Variants of an antibody Fv against an inhibitor I9 domain

The target was an inhibitor I9 domain-containing protein from Sordariomycetes: MPTYIVTCKDDASPEQVESAKQHAKDQGGKITHEYSLIKGFAVEYPSDAVQTLESHEHVKAVEADQEVRTQ

The starting antibody Fv was: VH: QVQLQQSGPRLVRPSQTLSLTCAISGDSVKRLLTTWSWIRQSPSRGLEWLGRTWHVAQWSNDYAVSVKSRITVNPDTSRNQFTLQLNSVTPEDTALYYCARELLDEDAGPTGFDYWGQGTLVTVSS VL: QSALTQPASVSGSPGQSITISCTGTSSDVQISDYVSWYQQHPDKAPKVLLYEVSKRASGVSSRFSGSKSGNTASLTISGLQAEDQADYHCSSLGSNNEIVFGGGTKLTVL

Computed backbone of the complex, before any changes:
């Protein structure tokens, strides 16, 4: 599963950020990093389901975390 | 190697807008997991973080509460730089202004400001 | 007033160890686990020494070490050298993702 970086909306509470993480886990995602500088996390997630992250109420943006080495 | 090069005027009159530019070489302003900040320093207030810009799918900003109503930090990907605008300045805004980079560690979060511009002393005076 | 309190000055002799503290200023201003320390020589930009309390930045001597207990972070410089004479600043990631700095500490090497 590819890794995505997810950013929550600026006004998201800690509880709303946790809701977004739990939603990702419920969809079969695996949280790989939790960021404290920004309201966000990294998650291994099915590429065909990324729209479920993008559409989440408290999610602001989703970007693929480009692999450093693929070969 | 990464280098941050600052430019902008050194004298600004009260009520005007202070504008500074930080040009980046050896890195990209749009680099993932990277934030670009403005920090100022004065004898009376010490180091003071003002704000940052960063990009994940879209641009975002965070600003210090003390300047939030007056500050804008803008990226410019075509010139690989970012700018500070501070409106309605007073003599209390006189300071040495720095731009700085802060990376996010994939395991730990913020890693401190590892590259700084050379500093620009801005005087706000009639 | 700074959100983080540092002593205004400390001094030590070559070869000694010194410690600089960095403490949140109220019960509502707590030092996070994302504490950084900076060294600043006169007329120079700050240089990061430590991040995340105790992790050394690239190329920083093991003479610099950090710790945190309660609402106080500490920078320890062992084997004090003349070139360690500088200003030292702490920072912490605050609530609302702001970076807050201490007031700075002038280290004099006697």
């Amino acid at each position: 599963m590819p890794t995505y970086i997810v950013t929550c909306k600026d006004d998201a509470s800690p509880e709303q950020v946790e809701s977004a993480k739990q939603h990702a886990k419920d969809q079969g995602g695996k949280i790989t990093h939790e960021y404290s500088l920004i309201k966000g996390f990294a998650v291994e997630y099915p590429s065909d389901a990324v729209q479920t992250l993008e559409s989440h109420e408290h999610v602001k943006a989703v970007e693929a975390d480009q692999e450093v080495r693929t070969q | 190697q990464v280098q941050l090069q600052q430019s902008g005027p050194r004298l600004v009159r009260p009520s005007q807008t202070l504008s500074l530019t930080c040009a980046i070489s050896g890195d990209s302003v749009k680099r993932l997991l990277t934030t670009w900040s403005w920090i100022r320093q004065s004898p009376s207030r010490g180091l003071e973080w003002l704000g940052r810009t960063w990009h994940v799918a879209q641009w975002s900003n965070d600003y210090a509460v003390s300047v939030k109503s007056r500050i804008t930090v803008n990226p410019d990907t075509s010139r690989n730089q970012f700018t500070l605008q501070l409106n309605s300045v007073t003599p209390e805004d006189t300071a040495l202004y720095y731009c700085a980079r802060e990376l996010l560690d994939e395991d730990a979060g913020p890693t401190g400001f590892d590259y700084w511009g050379q500093g620009t002393l801005v005087t706000v005076s009639s | 007033q700074s959100a983080l309190t540092q002593p205004a000055s400390v001094s030590g002799s070559p070869g000694q160890s010194i410690t600089i503290s960095c403490t949140g200023t109220s019960s509502d201003v707590q030092i996070s686990d994302y504490v950084s320390w900076y060294q600043q020589h006169p007329d120079k930009a700050p240089k990061v020494l430590l991040y995340e309390v105790s992790k050394r930045a690239s190329g920083v001597s093991s003479r610099f070490s950090g710790s945190k207990s309660g609402n106080t972070a500490s920078l320890t410089i062992s084997g004090l050298q003349a070139e360690d004479q500088a200003d030292y600043h702490c920072s912490s990631l605050g609530s609302n993702n702001e970076i807050v700095f201490g007031g700075g500490t002038k280290l004099t090497v006697l």

The site spanned target strand residues I5, T7, H33, Y35, K60 and E63 and the loop bearing S36, L37 and I38. The heavy chain met both strands and loop, while the light chain met the loop. Antibody residues are labelled heavy or light and numbered sequentially along each chain. All structures and binding outcomes were computational estimates, and none was measured. Each step was compared with the parent sequence, the best design up to that point.

Step 1 made light Y34R/L93F. The tyrosine had hydrogen-bonded to target S36, and the leucine had rested against target S36 and L37. The modelled interface deteriorated. No reliable binding arrangement emerged, so neither edit could be singled out from this result.

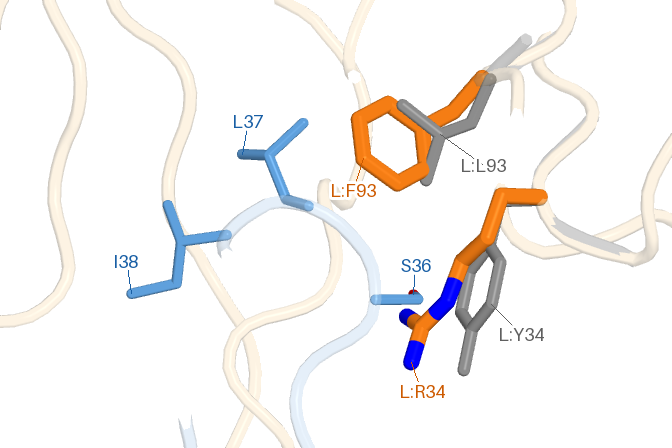
Light Y34R/L93F is overlaid on the parent pose near target S36, L37 and I38, with old side chains gray, new ones orange and target residues blue. These views use one predicted model apiece and draw its polar contacts as dashes; a bond that most other predictions lack is treated as absent in the text.

Step 2 paired heavy S60K with light L93V, replacing a serine hydrogen-bonded to target K60 and the leucine beside the target loop. The pair was predicted to be harmful. The complex was uncertain, but repulsion between the two lysines was a plausible cause.

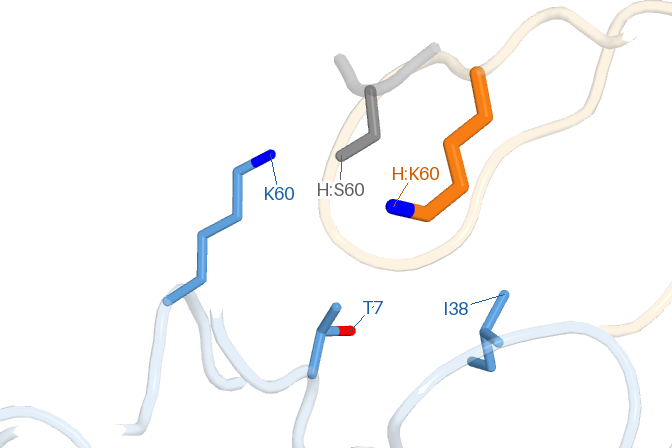
Heavy S60K is shown with target T7, I38 and K60.

In step 3, heavy S60D/E106L changed the same serine and a glutamate that had a backbone hydrogen bond with target H33. The modelled interaction got weaker, and the antibody could not be placed reliably. Any attraction between aspartate and target K60 was apparently insufficient.

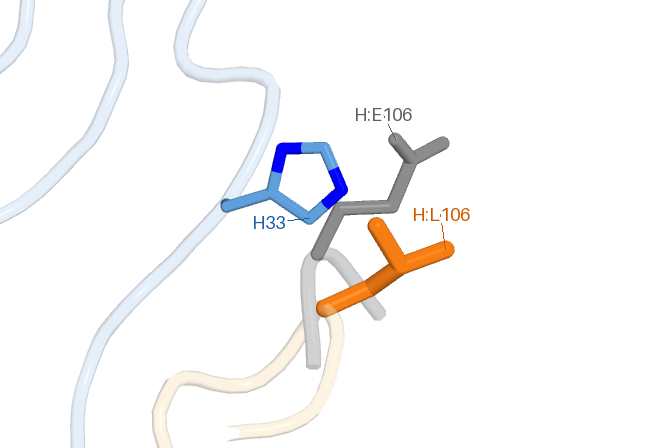
Heavy E106L is shown beside target H33.

Step 4, heavy E106L/D107N, replaced that glutamate along with an aspartate that only grazed target H33. The interface deteriorated in the model, leaving no dependable structure. The shared E106L edit was now suspect, although it had not been tested alone.

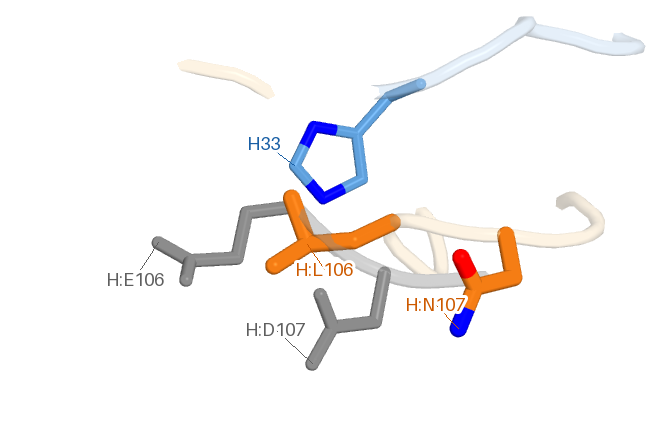
Heavy E106L/D107N appears with target H33.

Step 5 introduced heavy W54N/A57L. The tryptophan had covered target T7 and I38, and the alanine had a backbone hydrogen bond to target E63. These edits were predicted to be harmful. The new contacts were unclear, but asparagine probably could not replace the broad ring.

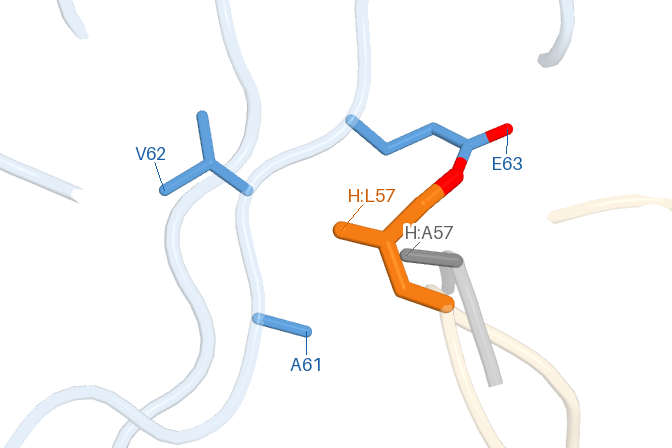
Heavy A57L is shown near target A61, V62 and E63.

Step 6, light Y34W/L93F, returned to the residues facing target S36 and L37. The change was predicted to be harmless but no better, so the parent sequence stayed. Tryptophan lay against target S36 without the hydrogen bond, and phenylalanine touched both loop residues. Heavy Q58 lost contact with target K60, as did light N97 with target L37. Since step 1 also carried light L93F, the comparison favored tryptophan over arginine at light 34, probably for its aromatic surface.

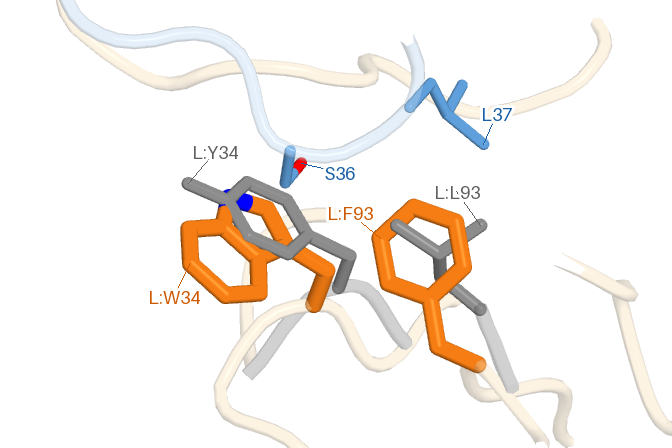
Light Y34W/L93F appears beside target S36 and L37.

In step 7, heavy W54H/S60E altered the ring over target T7 and I38 and the serine bonded to target K60. The modelled interaction weakened, with no trustworthy pose. Histidine may have been too small, or glutamate too long for the serine's place.

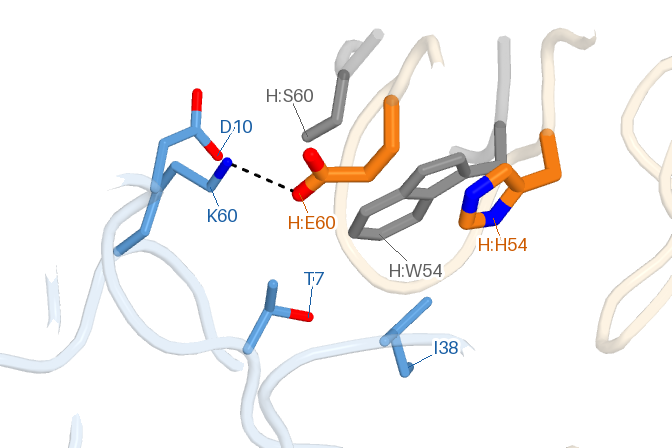
Heavy W54H/S60E is shown with target T7, D10, I38 and K60.

Step 8 combined heavy T35A with light Y34Q. The threonine had brushed target L37, while the tyrosine had engaged target S36. The modelled interface deteriorated and its geometry became uncertain. Both edits may have removed packing surface around the loop.

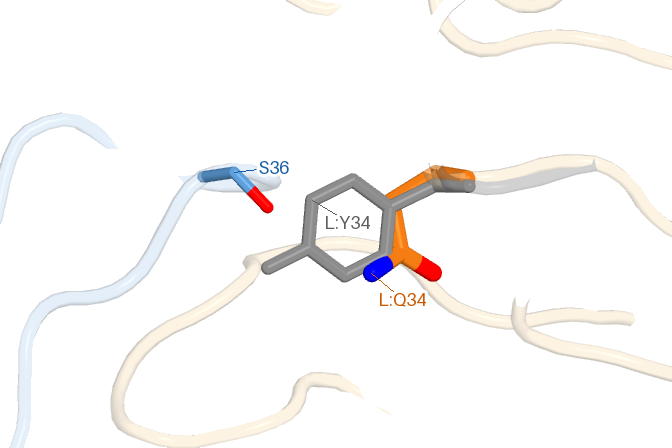
Light Y34Q is overlaid on the parent pose beside target S36.

Step 9 made heavy L33S and light N97M, whose old side chains had touched target I5 and Y35, and target L37, respectively. This combination was predicted to be harmful. No clear complex was obtained, though serine would be expected to cover that hydrophobic strand patch poorly.

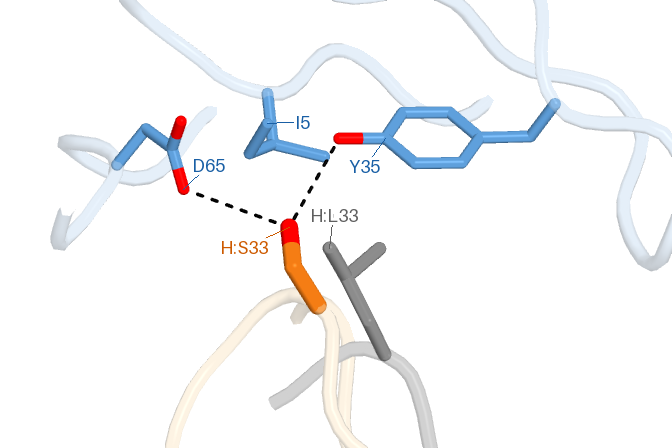
Heavy L33S appears with target I5, Y35 and D65.

Step 10, heavy L33Y/D105F, put rings in place of the same leucine and an aspartate with no lasting target contact. The modelled interaction got weaker, without a settled orientation. Tyrosine may have crowded the patch, but the phenylalanine could equally have disturbed CDR-H3.

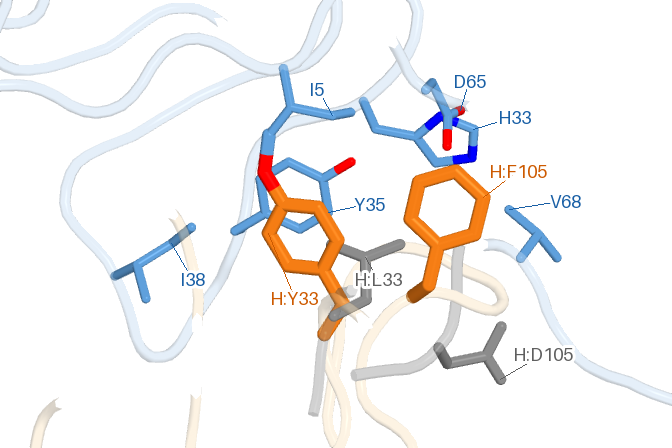
Heavy L33Y/D105F is shown among target I5, H33, Y35, I38, D65 and V68.

In step 11, heavy Q58Y/P110F replaced a glutamine lying against target K60 and a proline that skimmed target S36 and L37. The predicted effect was harmful. With the placement unresolved, crowding by the new rings and a change in loop shape remained only possibilities.

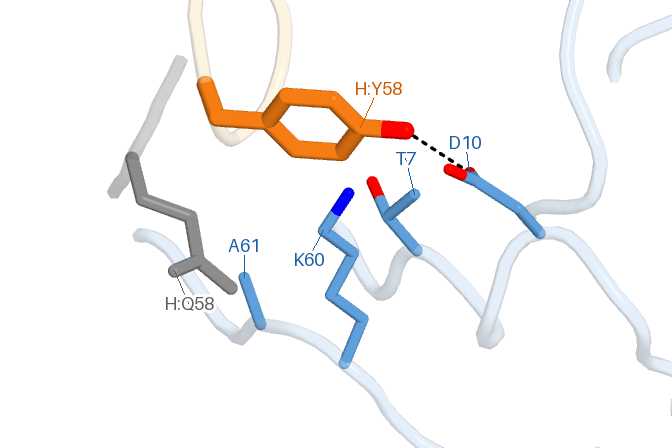
Heavy Q58Y appears near target T7, D10, K60 and A61.

Step 12 joined heavy R52K to light I99L. The arginine had pressed against target L37, which the isoleucine only just reached. Conservative as the edits were, the modelled interface deteriorated. No firm pose resulted, but side-chain shape seemed to matter here beyond charge or hydrophobicity.

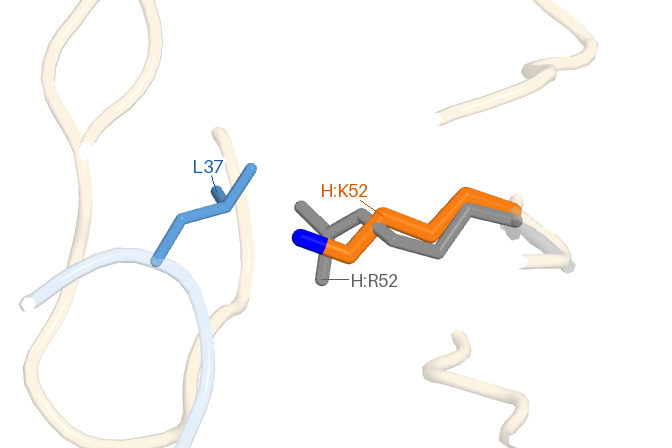
Heavy R52K is overlaid on the parent pose next to target L37.

Step 13, light L93Q/I99T, exchanged the leucine on target S36 and L37 and that same isoleucine for polar residues. The modelled interaction was essentially unchanged, and the parent sequence was kept. Glutamine hydrogen-bonded to the backbone and side chain of target S36, while neither new residue held target L37. The polar gains may have balanced the lost packing.

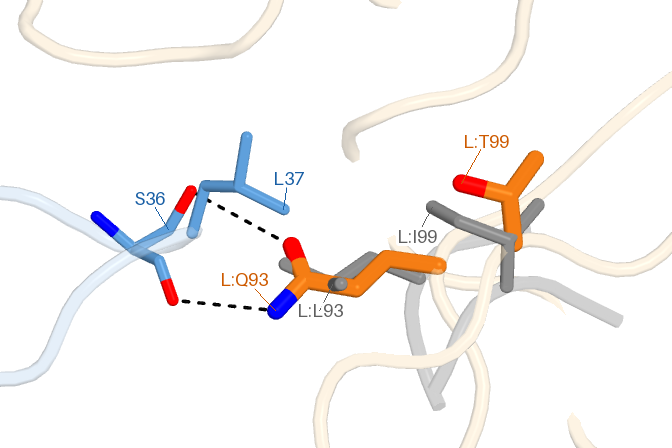
Light L93Q/I99T is shown with target S36 and L37.

Step 14 made heavy T35V and light N97R. Both old residues had met target L37, the threonine only marginally. The modelled interface improved greatly, and this variant became the parent sequence. Valine packed against target L37. Arginine hydrogen-bonded to that residue's backbone and lay along target L37, I38 and K39, despite the lysine's like charge. Heavy L32 also reached target E63, heavy E102 met target L37, and heavy W59 gained a backbone hydrogen bond with target K60. Closer enclosure of the loop probably helped, though the credit could not be divided.

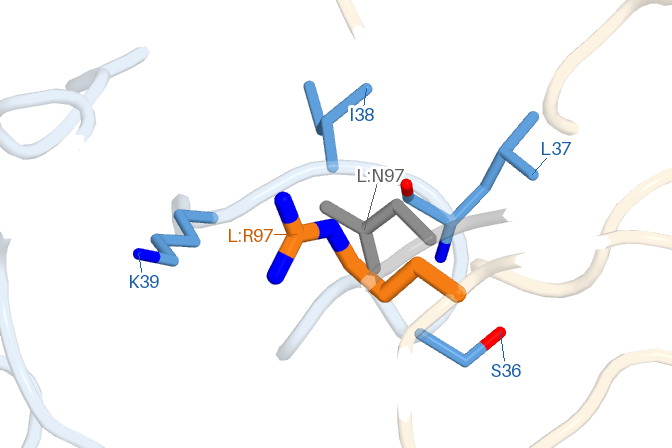
Light N97R appears alongside target S36, L37, I38 and K39.

Step 15 applied light L93V/R97T, changing the leucine on target S36 and L37 and the arginine along the loop. The modelled interaction got weaker, so neither edit was kept. Valine retained the leucine's partners, while threonine touched target L37 and I38 but lost the backbone bond and target K39. Heavy R52 bonded to the target L37 backbone and light I99 packed against that residue, but heavy L32 left target D65. The arginine's reach may have been missed, although the valine could also have contributed.

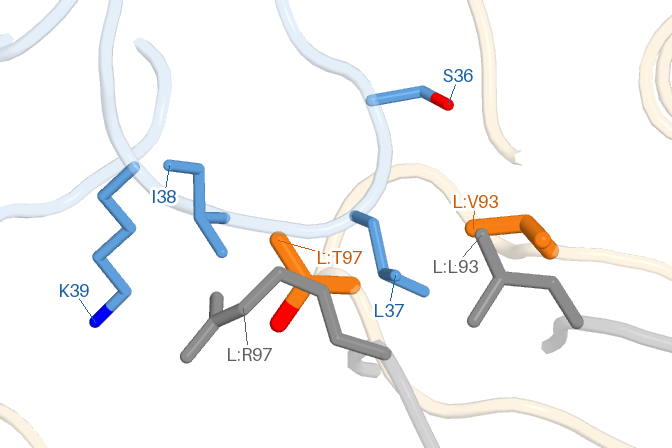
Light L93V/R97T is shown with target S36, L37, I38 and K39.

Step 16 made heavy A57R/E102I. The alanine had its backbone bond to target E63, and the glutamate had lain against target L37. The modelled interaction became much stronger, and both edits were kept. Arginine preserved the backbone bond and isoleucine the packing. Heavy R52 bonded to the target L37 backbone, and heavy V56 reached target A61 and V62. Light Y34 lost its packing against target S36, as did light R97 against target L37 and I38. Isoleucine probably suited the target leucine better than a carboxylate had. The arginine may have complemented the acidic target E63, though no salt bridge appeared there.

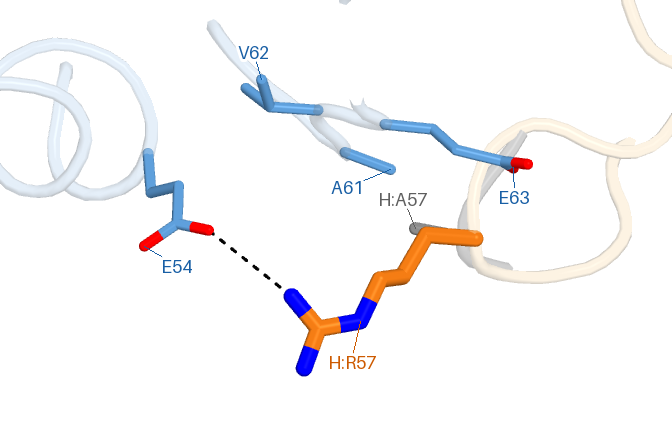
Heavy A57R appears with target E54, A61, V62 and E63.

The best design carried heavy T35V/A57R/E102I and light N97R, and its confidently modelled interface ranked far above that of the start: VH: QVQLQQSGPRLVRPSQTLSLTCAISGDSVKRLLTVWSWIRQSPSRGLEWLGRTWHVRQWSNDYAVSVKSRITVNPDTSRNQFTLQLNSVTPEDTALYYCARILLDEDAGPTGFDYWGQGTLVTVSS VL: QSALTQPASVSGSPGQSITISCTGTSSDVQISDYVSWYQQHPDKAPKVLLYEVSKRASGVSSRFSGSKSGNTASLTISGLQAEDQADYHCSSLGSNREIVFGGGTKLTVL

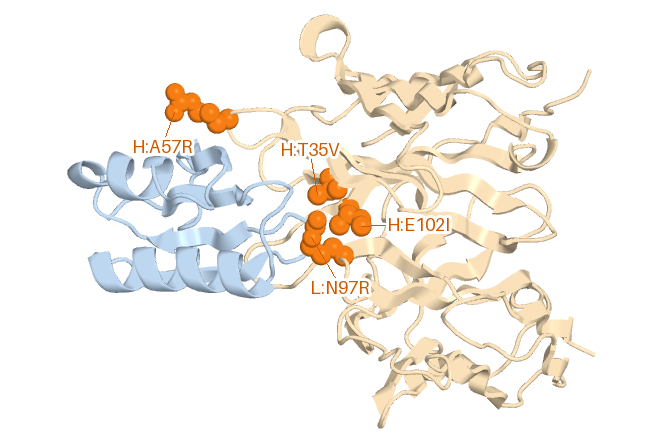
The final complex is shown with the target pale blue, the antibody pale orange and side chains differing from the start as orange spheres.

Overall, the predictions favored a binder that surrounded target L37 with aliphatic side chains, at heavy V35, I102 and L104 and light L93 and I99, while heavy R52 and light R97 supplied long hydrogen-bond donors to its backbone. Across the strands, they favored hydrophobic cover from heavy L32, L33 and V56 around target I5, a large ring at heavy W54 by target T7 and I38, and the small, polar heavy S60 beside target K60. Heavy R57 held target E63 through a backbone bond, and the acidic heavy E106 formed a salt bridge with target R69.

Light 34 tolerated tryptophan, and light 93 phenylalanine or glutamine, in the pairs tried. The predictions disfavored pairs that shrank heavy W54, charged heavy S60, replaced heavy L33, R52 or E106, removed the ring at light 34 or shortened light R97. Because edits always came in pairs, these preferences for single positions remained inferences.